How does a small helical protein grip a surface that is mostly greasy side chains, with a few charges and exposed backbone groups among them? That is the problem posed by this site on a pyridine nucleotide-disulfide oxidoreductase from a Thermoplasmata archaeon. Nothing here was measured: the structures and all effects on binding are model predictions.

The target sequence: MVVEKKEAISIIVYDNHFDKLMMPMIVAQGALAMGWEVNIFYTFFGLQGLMRKRNPKLPGMFRFFTGMIQKKMAKQKVMSYKEFMRSNIEMGAHIWACNMSMEMMGWKKKDMFEGVKVAGVAKYLDMSADASINLAFG

The starting binder, a 72-residue minibinder: GKEVFIEELRELARETGGEEAEMAREMIRELEKPNPSRETKESAMFFILYMRHMSGDFNPRKVAELEQAVNQ

Predicted complex (target, then binder):
């Protein structure tokens, strides 16, 4: 049986550090500009990236950025990330919050970005099965 | 492995100048040390993706290649 792959990218995010949350946003923007379907499934610690009032954790890798550059990137990361998320949703990205992780953390859809949808891991497996590219951040 | 990050960073250093090029060269120096950490590779991937986004250059196969190299 030949499994045909579609022009779609499937991403799972399970870490709440800024780089792991930001890279999916960058990739989604590019894929959407190409007309690809984008599905991003947030689970475990990654779910924090869907909360409007929470900020990504600062990564330890800031040792590669010096002085003013480190301050500039750290100061701007929250605003840039949240704007990326809203833009990607507006452009048609499918953003999925893991229902089990929401229950474990006590986080509700009403506190997440507008347009976030709720699903279980079975949805992630379904969307990843025929995507041309599958990525994991965490 | 780490060679994919070094090649991309060299291209970025040639295409840019100033602080961005110097940052790319610093990351190359860290990657050339024995057994670079996963965190170092993730930093390189983030920088590469960010810089390519700022120049309007997006290549999904390159993204997959970088992601695989982080996980090795």
């Amino acid at each position: 049986m030949v499994v045909e792959k579609k022009e779609a990218i499937s991403i799972i995010v399970y870490d709440n550090h800024f780089d792991k949350l930001m890279m999916p946003m960058i990739v989604a923007q590019g894929a959407l500009a190409m007309g690809w379907e984008v599905n991003i499934f947030y689970t475990f610690f990654g779910l924090q990236g869907l909360m409007r009032k929470r900020n990504p954790k600062l990564p330890g890798m800031f040792r590669f950025f010096t002085g003013m550059i480190q301050k500039k990137m750290a100061k701007q990361k929250v605003m840039s990330y949240k704007e990326f998320m809203r833009s990607n949703i507006e452009m048609g990205a499918h953003i999925w919050a893991c229902n089990m992780s929401m229950e474990m953390m006590g986080w509700k859809k009403k506190d997440m970005f507008e347009g976030v949808k709720v699903a279980g891991v079975a949805k992630y497996l379904d969307m990843s099965a025929d995507a041309s590219i599958n990525l994991a951040f965490g | 492995g780490k060679e994919v990050f070094i090649e991309e960073l060299r291209e970025l250093a040639r295409e840019t100048g100033g602080e961005e090029a110097e940052m790319a060269r610093e990351m190359i120096r860290e990657l050339e040390k024995p057994n670079p950490s996963r965190e170092t590779k993730e930093s390189a991937m983030f920088f590469i993706l960010y810089m390519r986004h700022m120049s309007g250059d997006f290549n999904p196969r390159k993204v997959a290649e970088l992601e695989q190299a982080v996980n090795q």

Each variant mutates the baseline, the best binder so far, and is compared with it.

## Positions 42 and 71

Binder Glu42 forms a salt bridge with target Lys20, close to target Asp19, while binder Asn71 has no steady contact. What would you expect from p.Glu42Asp + p.Asn71His? Stronger predicted binding, and both mutations enter the baseline.

Asp42 keeps the bridge. Binder His71 and Arg38 gain hydrogen bonds to the target backbone, at Ala136 and Gly138 respectively. These may help, though this variant cannot divide the credit between its mutations.

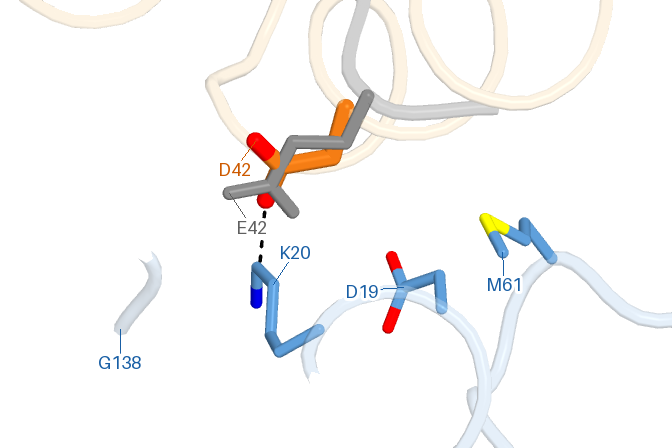
The p.Glu42Asp site with target Asp19, Lys20, Met61 and Gly138, showing the old side chain in gray, the new in orange and target residues in blue. These views use one predicted model apiece and draw its polar contacts as dashes; the text goes by what most predictions agree on, which may be fewer bonds.

## Position 19

Binder Glu19 rests against target Met68. Does p.Glu19Ser cost us anything? Yes, predicted binding drops.

Serine hydrogen-bonds to target Lys72 but leaves Met68. An exposed hydrogen bond competes with water and may not repay the lost packing.

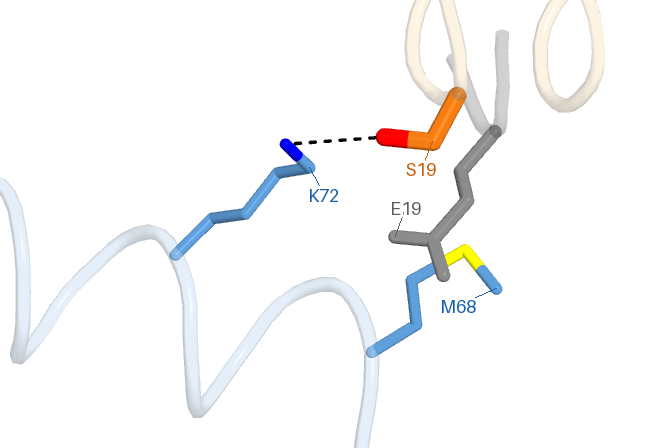
The p.Glu19Ser site with target Met68 and Lys72.

## Position 20

Binder Glu20 lies against target Lys72 and forms a salt bridge with it. What's the verdict on p.Glu20Gln? Favorable: modelled binding strengthens, and the baseline takes it up.

Glutamine only grazes target Met68 and Lys72, while binder Met27 and Phe47 settle onto target Phe65. That repacking may outweigh the lost bridge.

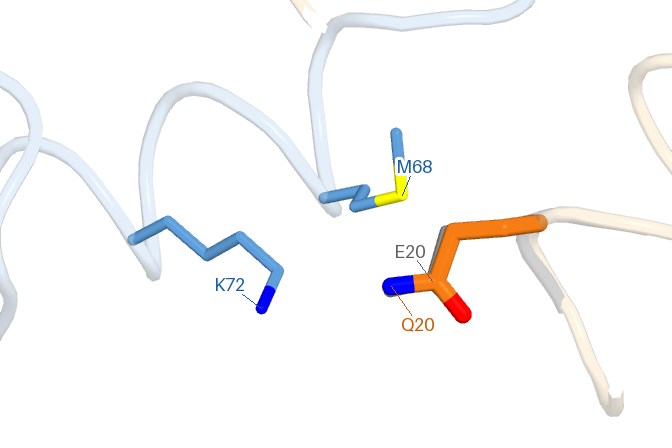
The p.Glu20Gln site with target Met68 and Lys72.

## Positions 47 and 67

Binder Phe47 contacts target Phe65. Binder Glu67 touches target Leu135 and hydrogen-bonds to the Ala136 backbone. Should we expect p.Phe47Tyr + p.Glu67Trp to boost binding? No, expect a steep decline.

Tyr47 leaves Phe65 and just brushes target Ile69. Trp67 keeps the hydrogen bond but trades Leu135 for target Phe137. Either larger side chain could be upsetting the fit.

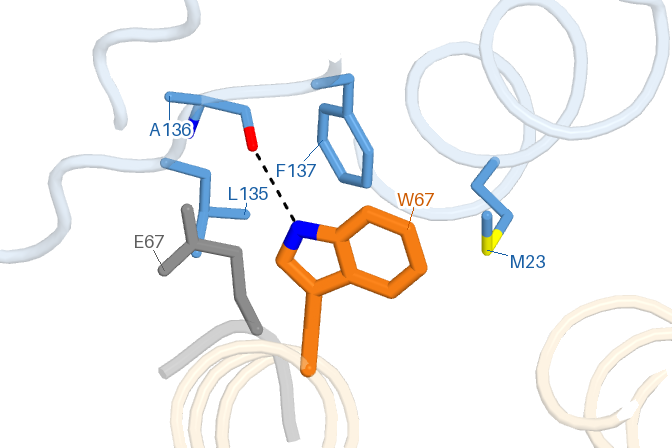
The p.Glu67Trp site with target Met23, Leu135, Ala136 and Phe137.

## Position 57

Binder Asp57 sits in a loop, without lasting target contact. Would p.Asp57Thr be worth keeping? No, predicted binding declines.

Threonine makes no steady contact either, so the contacts don't explain this result.

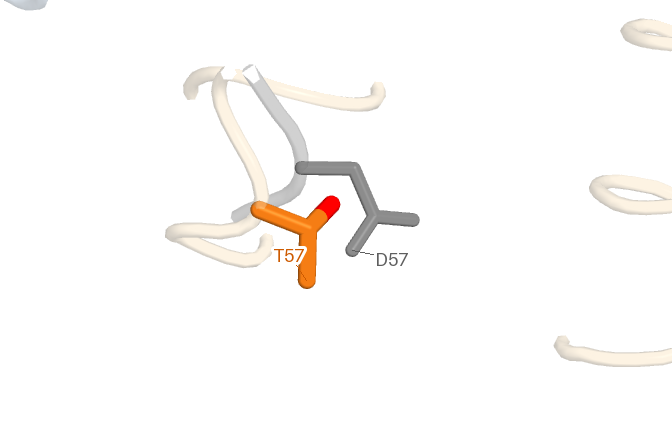
The p.Asp57Thr site, with no target residue near enough to draw.

## Position 45

Binder Met45, in the third helix, spans target Met23 and Phe137. Is binding worse or better with p.Met45Thr? Much worse, the model predicts.

Threonine still meets Met23 but loses Phe137. Covering both probably takes a long, flexible, nonpolar side chain.

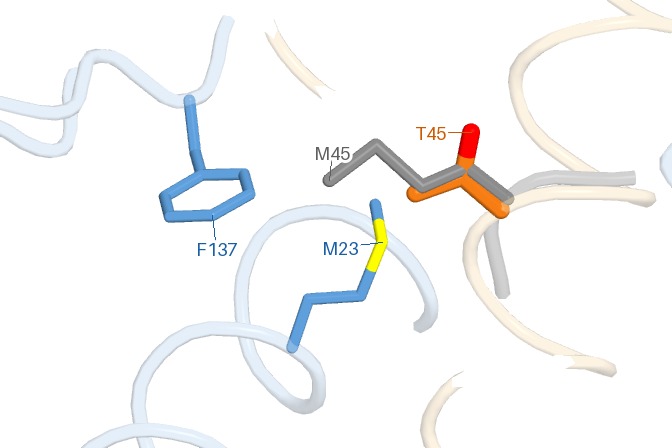
The p.Met45Thr site with target Met23 and Phe137.

## Positions 49 and 53

Binder Leu49 touches target Met23, and binder His53 lies on target Ile26 and Phe84. What would you expect from p.Leu49Phe + p.His53Val? Far weaker binding, by prediction.

Phe49 adds target Val27 and Phe137, but binder Met45 loses Phe137, and Val53 no longer reaches Phe84. The ring may crowd its neighbor, or valine may leave a gap.

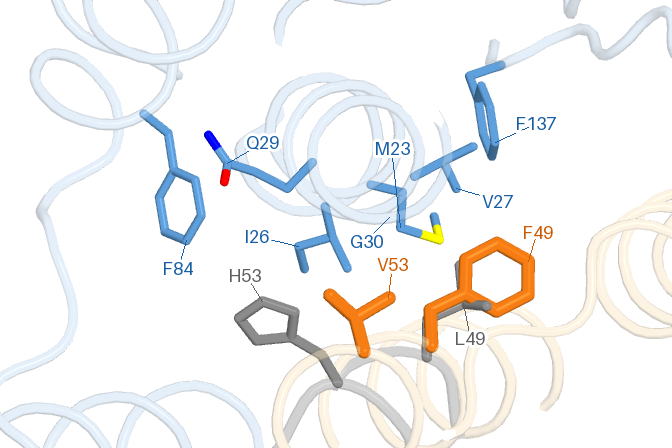
The p.Leu49Phe + p.His53Val sites with target Met23, Ile26, Val27, Phe84 and Phe137.

## Position 46

Binder Phe46 nestles among target Phe18, Asp19, Met22, Met23, Ile26 and Phe65. Does p.Phe46Thr cost us anything? Yes, a great deal of predicted binding.

Threonine hydrogen-bonds to Asp19 and touches Met22 and target Met61, but gives up the other partners. It seems too small and polar for this oily pocket.

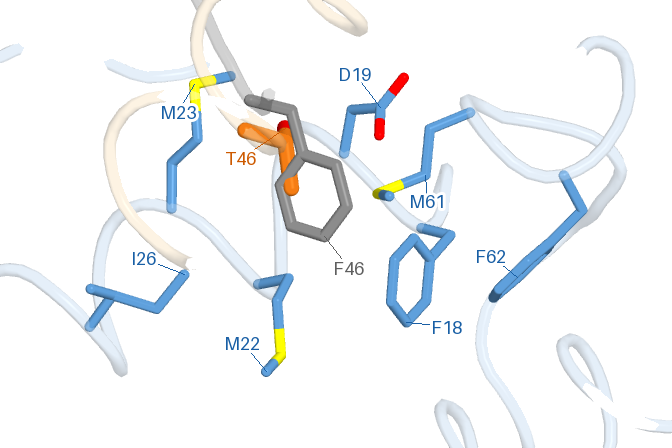
The p.Phe46Thr site with target Phe18, Asp19, Met22, Met23 and Ile26.

## Position 26

Binder Glu26, in the second helix, leans on target Phe64. What's the verdict on p.Glu26Asp? Indifferent: computed binding hardly changes, and the baseline stays.

The shorter aspartate loses the contact, which suggests it contributes little.

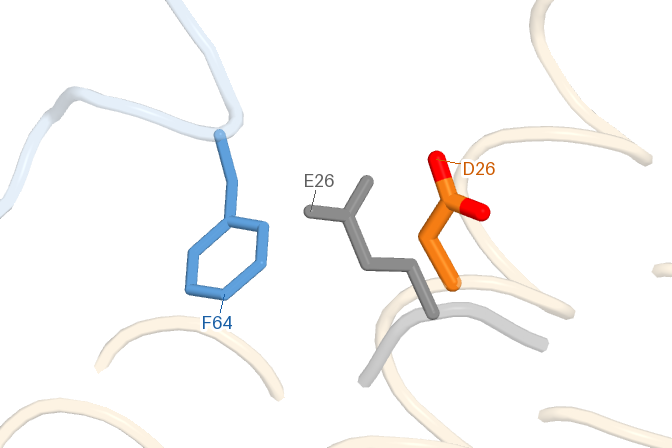
The p.Glu26Asp site with target Phe64.

## Position 60

Binder Pro60, at the start of the fourth helix, fits against target Met34, Trp36 and Ile133. Should we expect p.Pro60Lys to boost binding? No, expect a severe decline.

The model cannot place this binder with confidence, so there are no new contacts to trust. A long, charged side chain plausibly suits this nonpolar niche poorly.

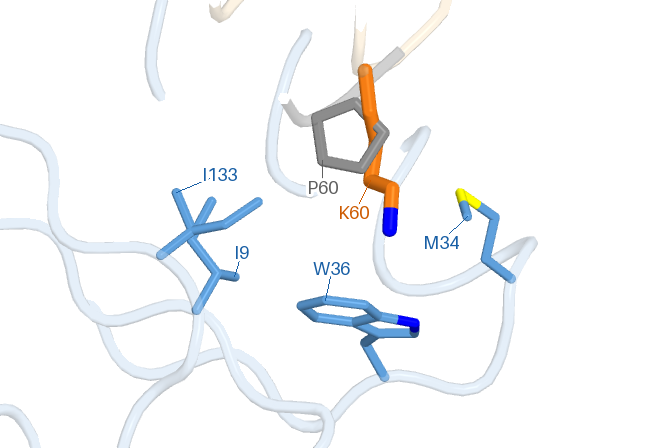
The p.Pro60Lys site with target Ile9, Met34, Trp36 and Ile133.

## Positions 46 and 47

Binder Phe46 fills the pocket around target Met22 and Met23, and binder Phe47 touches target Phe65. Would p.Phe46Leu + p.Phe47Pro be worth keeping? No, predicted binding falls sharply.

Leu46 keeps much of the pocket and adds target Ile69, but loses Ile26 and Phe65. Pro47 touches Phe65 and Ile69, yet proline tends to distort a helix from within. Either mutation could be responsible.

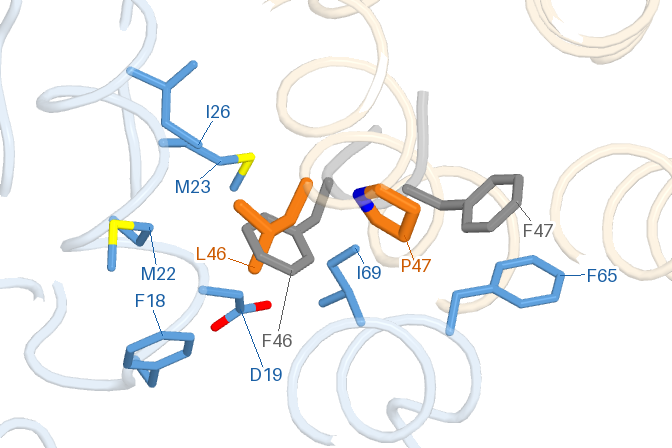
The p.Phe46Leu + p.Phe47Pro sites with target Phe18, Met22, Met23, Ile26, Phe65 and Ile69.

## Positions 23 and 46

The binder's own Met23 contacts target Phe65, which also borders the pocket holding binder Phe46. Is binding worse or better with p.Met23Gly + p.Phe46Asn? Far worse, in the model.

The binder shifts on the target. Gly23 scarcely reaches target Phe64 and Phe65, while Asn46 hydrogen-bonds to target Asp19 and packs only against it and target Met23. Both mutations remove nonpolar bulk, the likely cause.

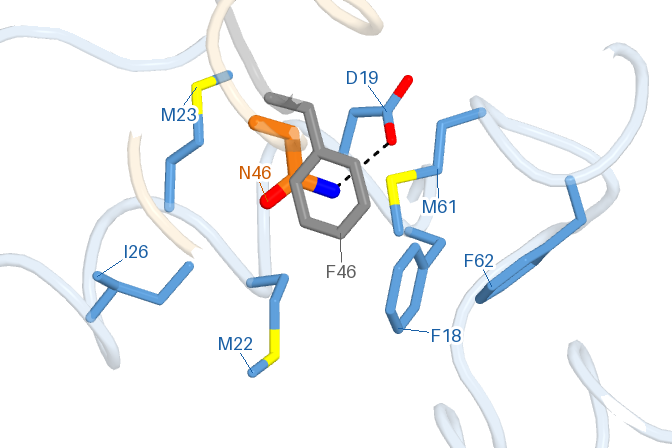
The p.Phe46Asn site with target Phe18, Asp19, Met22, Met23 and Ile26.

## An acid at position 60

Binder Pro60 faces target Met34, Trp36 and Ile133. What would you expect from p.Pro60Asp? Much weaker predicted binding.

As with lysine, no reliable arrangement of the complex emerges. Either charge seems unwelcome here, though losing proline's rigid ring may matter too.

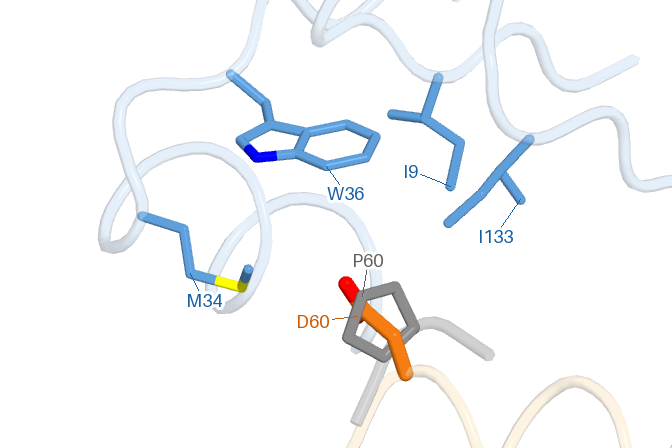
The p.Pro60Asp site with target Ile9, Met34, Trp36 and Ile133.

## Position 64

Binder Ala64 sits at the edge of contact with target Ile133 and Leu135. Does p.Ala64Pro cost us anything? Yes, modelled binding weakens.

Proline packs against both, and binder Arg61 gains a salt bridge to target Glu7. However, binder Phe58 loses target Ala31 and Met34, and binder Pro60 loses Ile133. The new proline may bend the helix and displace these neighbors.

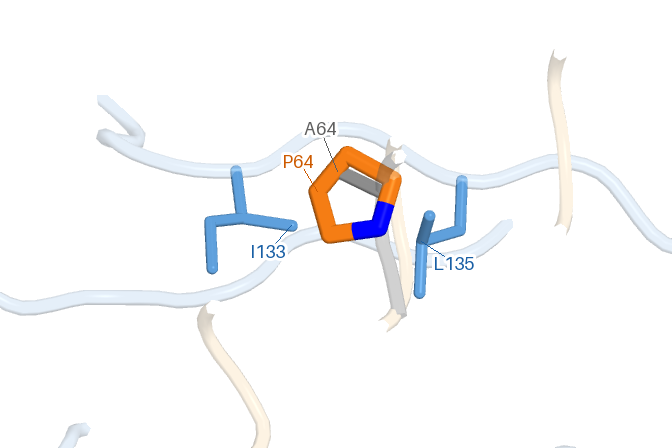
The p.Ala64Pro site with target Ile133 and Leu135.

## Position 42 alone

Binder Asp42 pairs with target Lys20 beside target Asp19. What's the verdict on the reversion p.Asp42Glu? Unfavorable: weaker predicted binding.

Glutamate has the same partners, though binder Glu39 slips off target Met61. This isolates a preference for aspartate, perhaps because a shorter side chain makes the bridge with less loss of freedom.

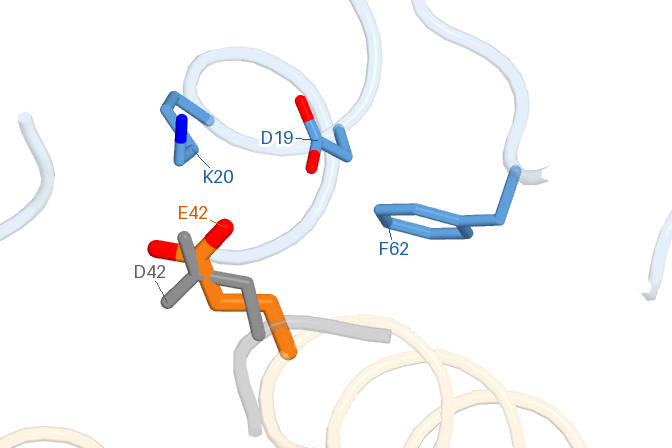
The p.Asp42Glu site with target Asp19, Lys20 and Phe62.

## Position 67 alone

Binder Glu67 rests on target Leu135 and hydrogen-bonds to the Ala136 backbone. Should we expect p.Glu67Asn to boost binding? Yes, a boost is predicted, and the mutation joins the baseline.

Asparagine keeps both contacts, and binder His71 packs on Ala136 and regains its backbone hydrogen bond there. A shorter, neutral side chain may let the helix settle against this target strand.

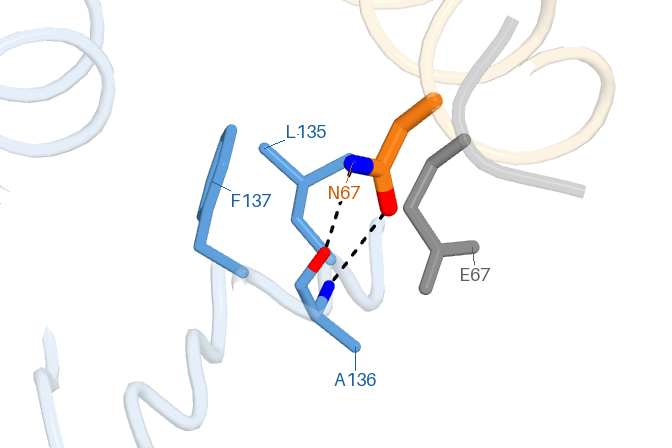
The p.Glu67Asn site with target Leu135, Ala136 and Phe137.

## An aromatic at position 60

In this baseline, binder Pro60 touches target Met34 and Trp36. Would p.Pro60Phe be worth keeping? No, predicted binding declines steeply.

Phenylalanine leaves Trp36 and covers target Val27, Gly30, Ala31 and Met34, while binder Phe58 loses Val27, Ala31 and Met34. The two rings appear to compete for one patch. Together with lysine and aspartate, this suggests that proline's compact shape matters as well as its lack of charge.

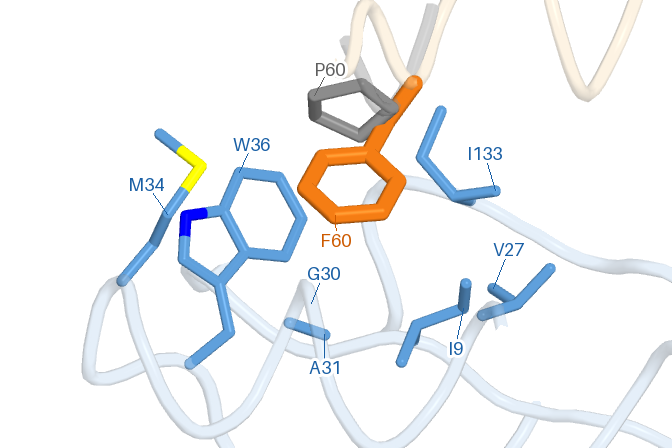
The p.Pro60Phe site with target Val27, Gly30, Ala31, Met34 and Trp36.

The best design overall carries p.Glu20Gln + p.Glu42Asp + p.Glu67Asn + p.Asn71His. It is predicted to bind far better than the starting binder, with a confidently modelled interface.

Its sequence: GKEVFIEELRELARETGGEQAEMAREMIRELEKPNPSRETKDSAMFFILYMRHMSGDFNPRKVAELNQAVHQ

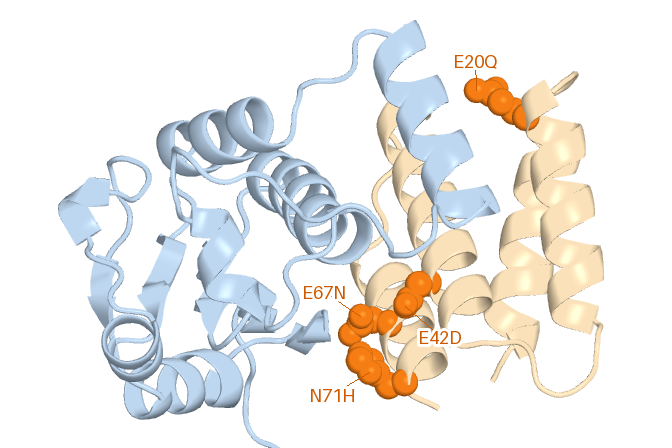
The final complex, with the target pale blue, the binder pale orange and side chains that differ from the start as orange spheres.

## What this target wants

The predictions favor a closely fitted nonpolar core. Binder position 46 wants a large hydrophobe such as phenylalanine in the pocket around target Phe18, Met22, Met23 and Ile26. Position 45 wants methionine's reach to target Phe137. Position 60 wants proline against target Met34 and Trp36, leaving room for binder Phe58. Binder Met23, Phe47, Leu49 and His53 also look worth keeping, although they were only changed in paired mutations.

Around that core, the model prefers binder Asp42 opposite target Lys20, neutral Gln20 near target Lys72, and Asn67 along the target backbone at Ala136. Binder His71 bonds there too, but was never tested alone. Binder Glu19, Asp57 and Ala64 each beat the one alternative tried, while position 26 accepts either acid.

The predictions argue against small polar residues in the core, charge or bulk at position 60, and new prolines inside helices. An added contact is a poor bargain when it displaces a neighbor that already fits.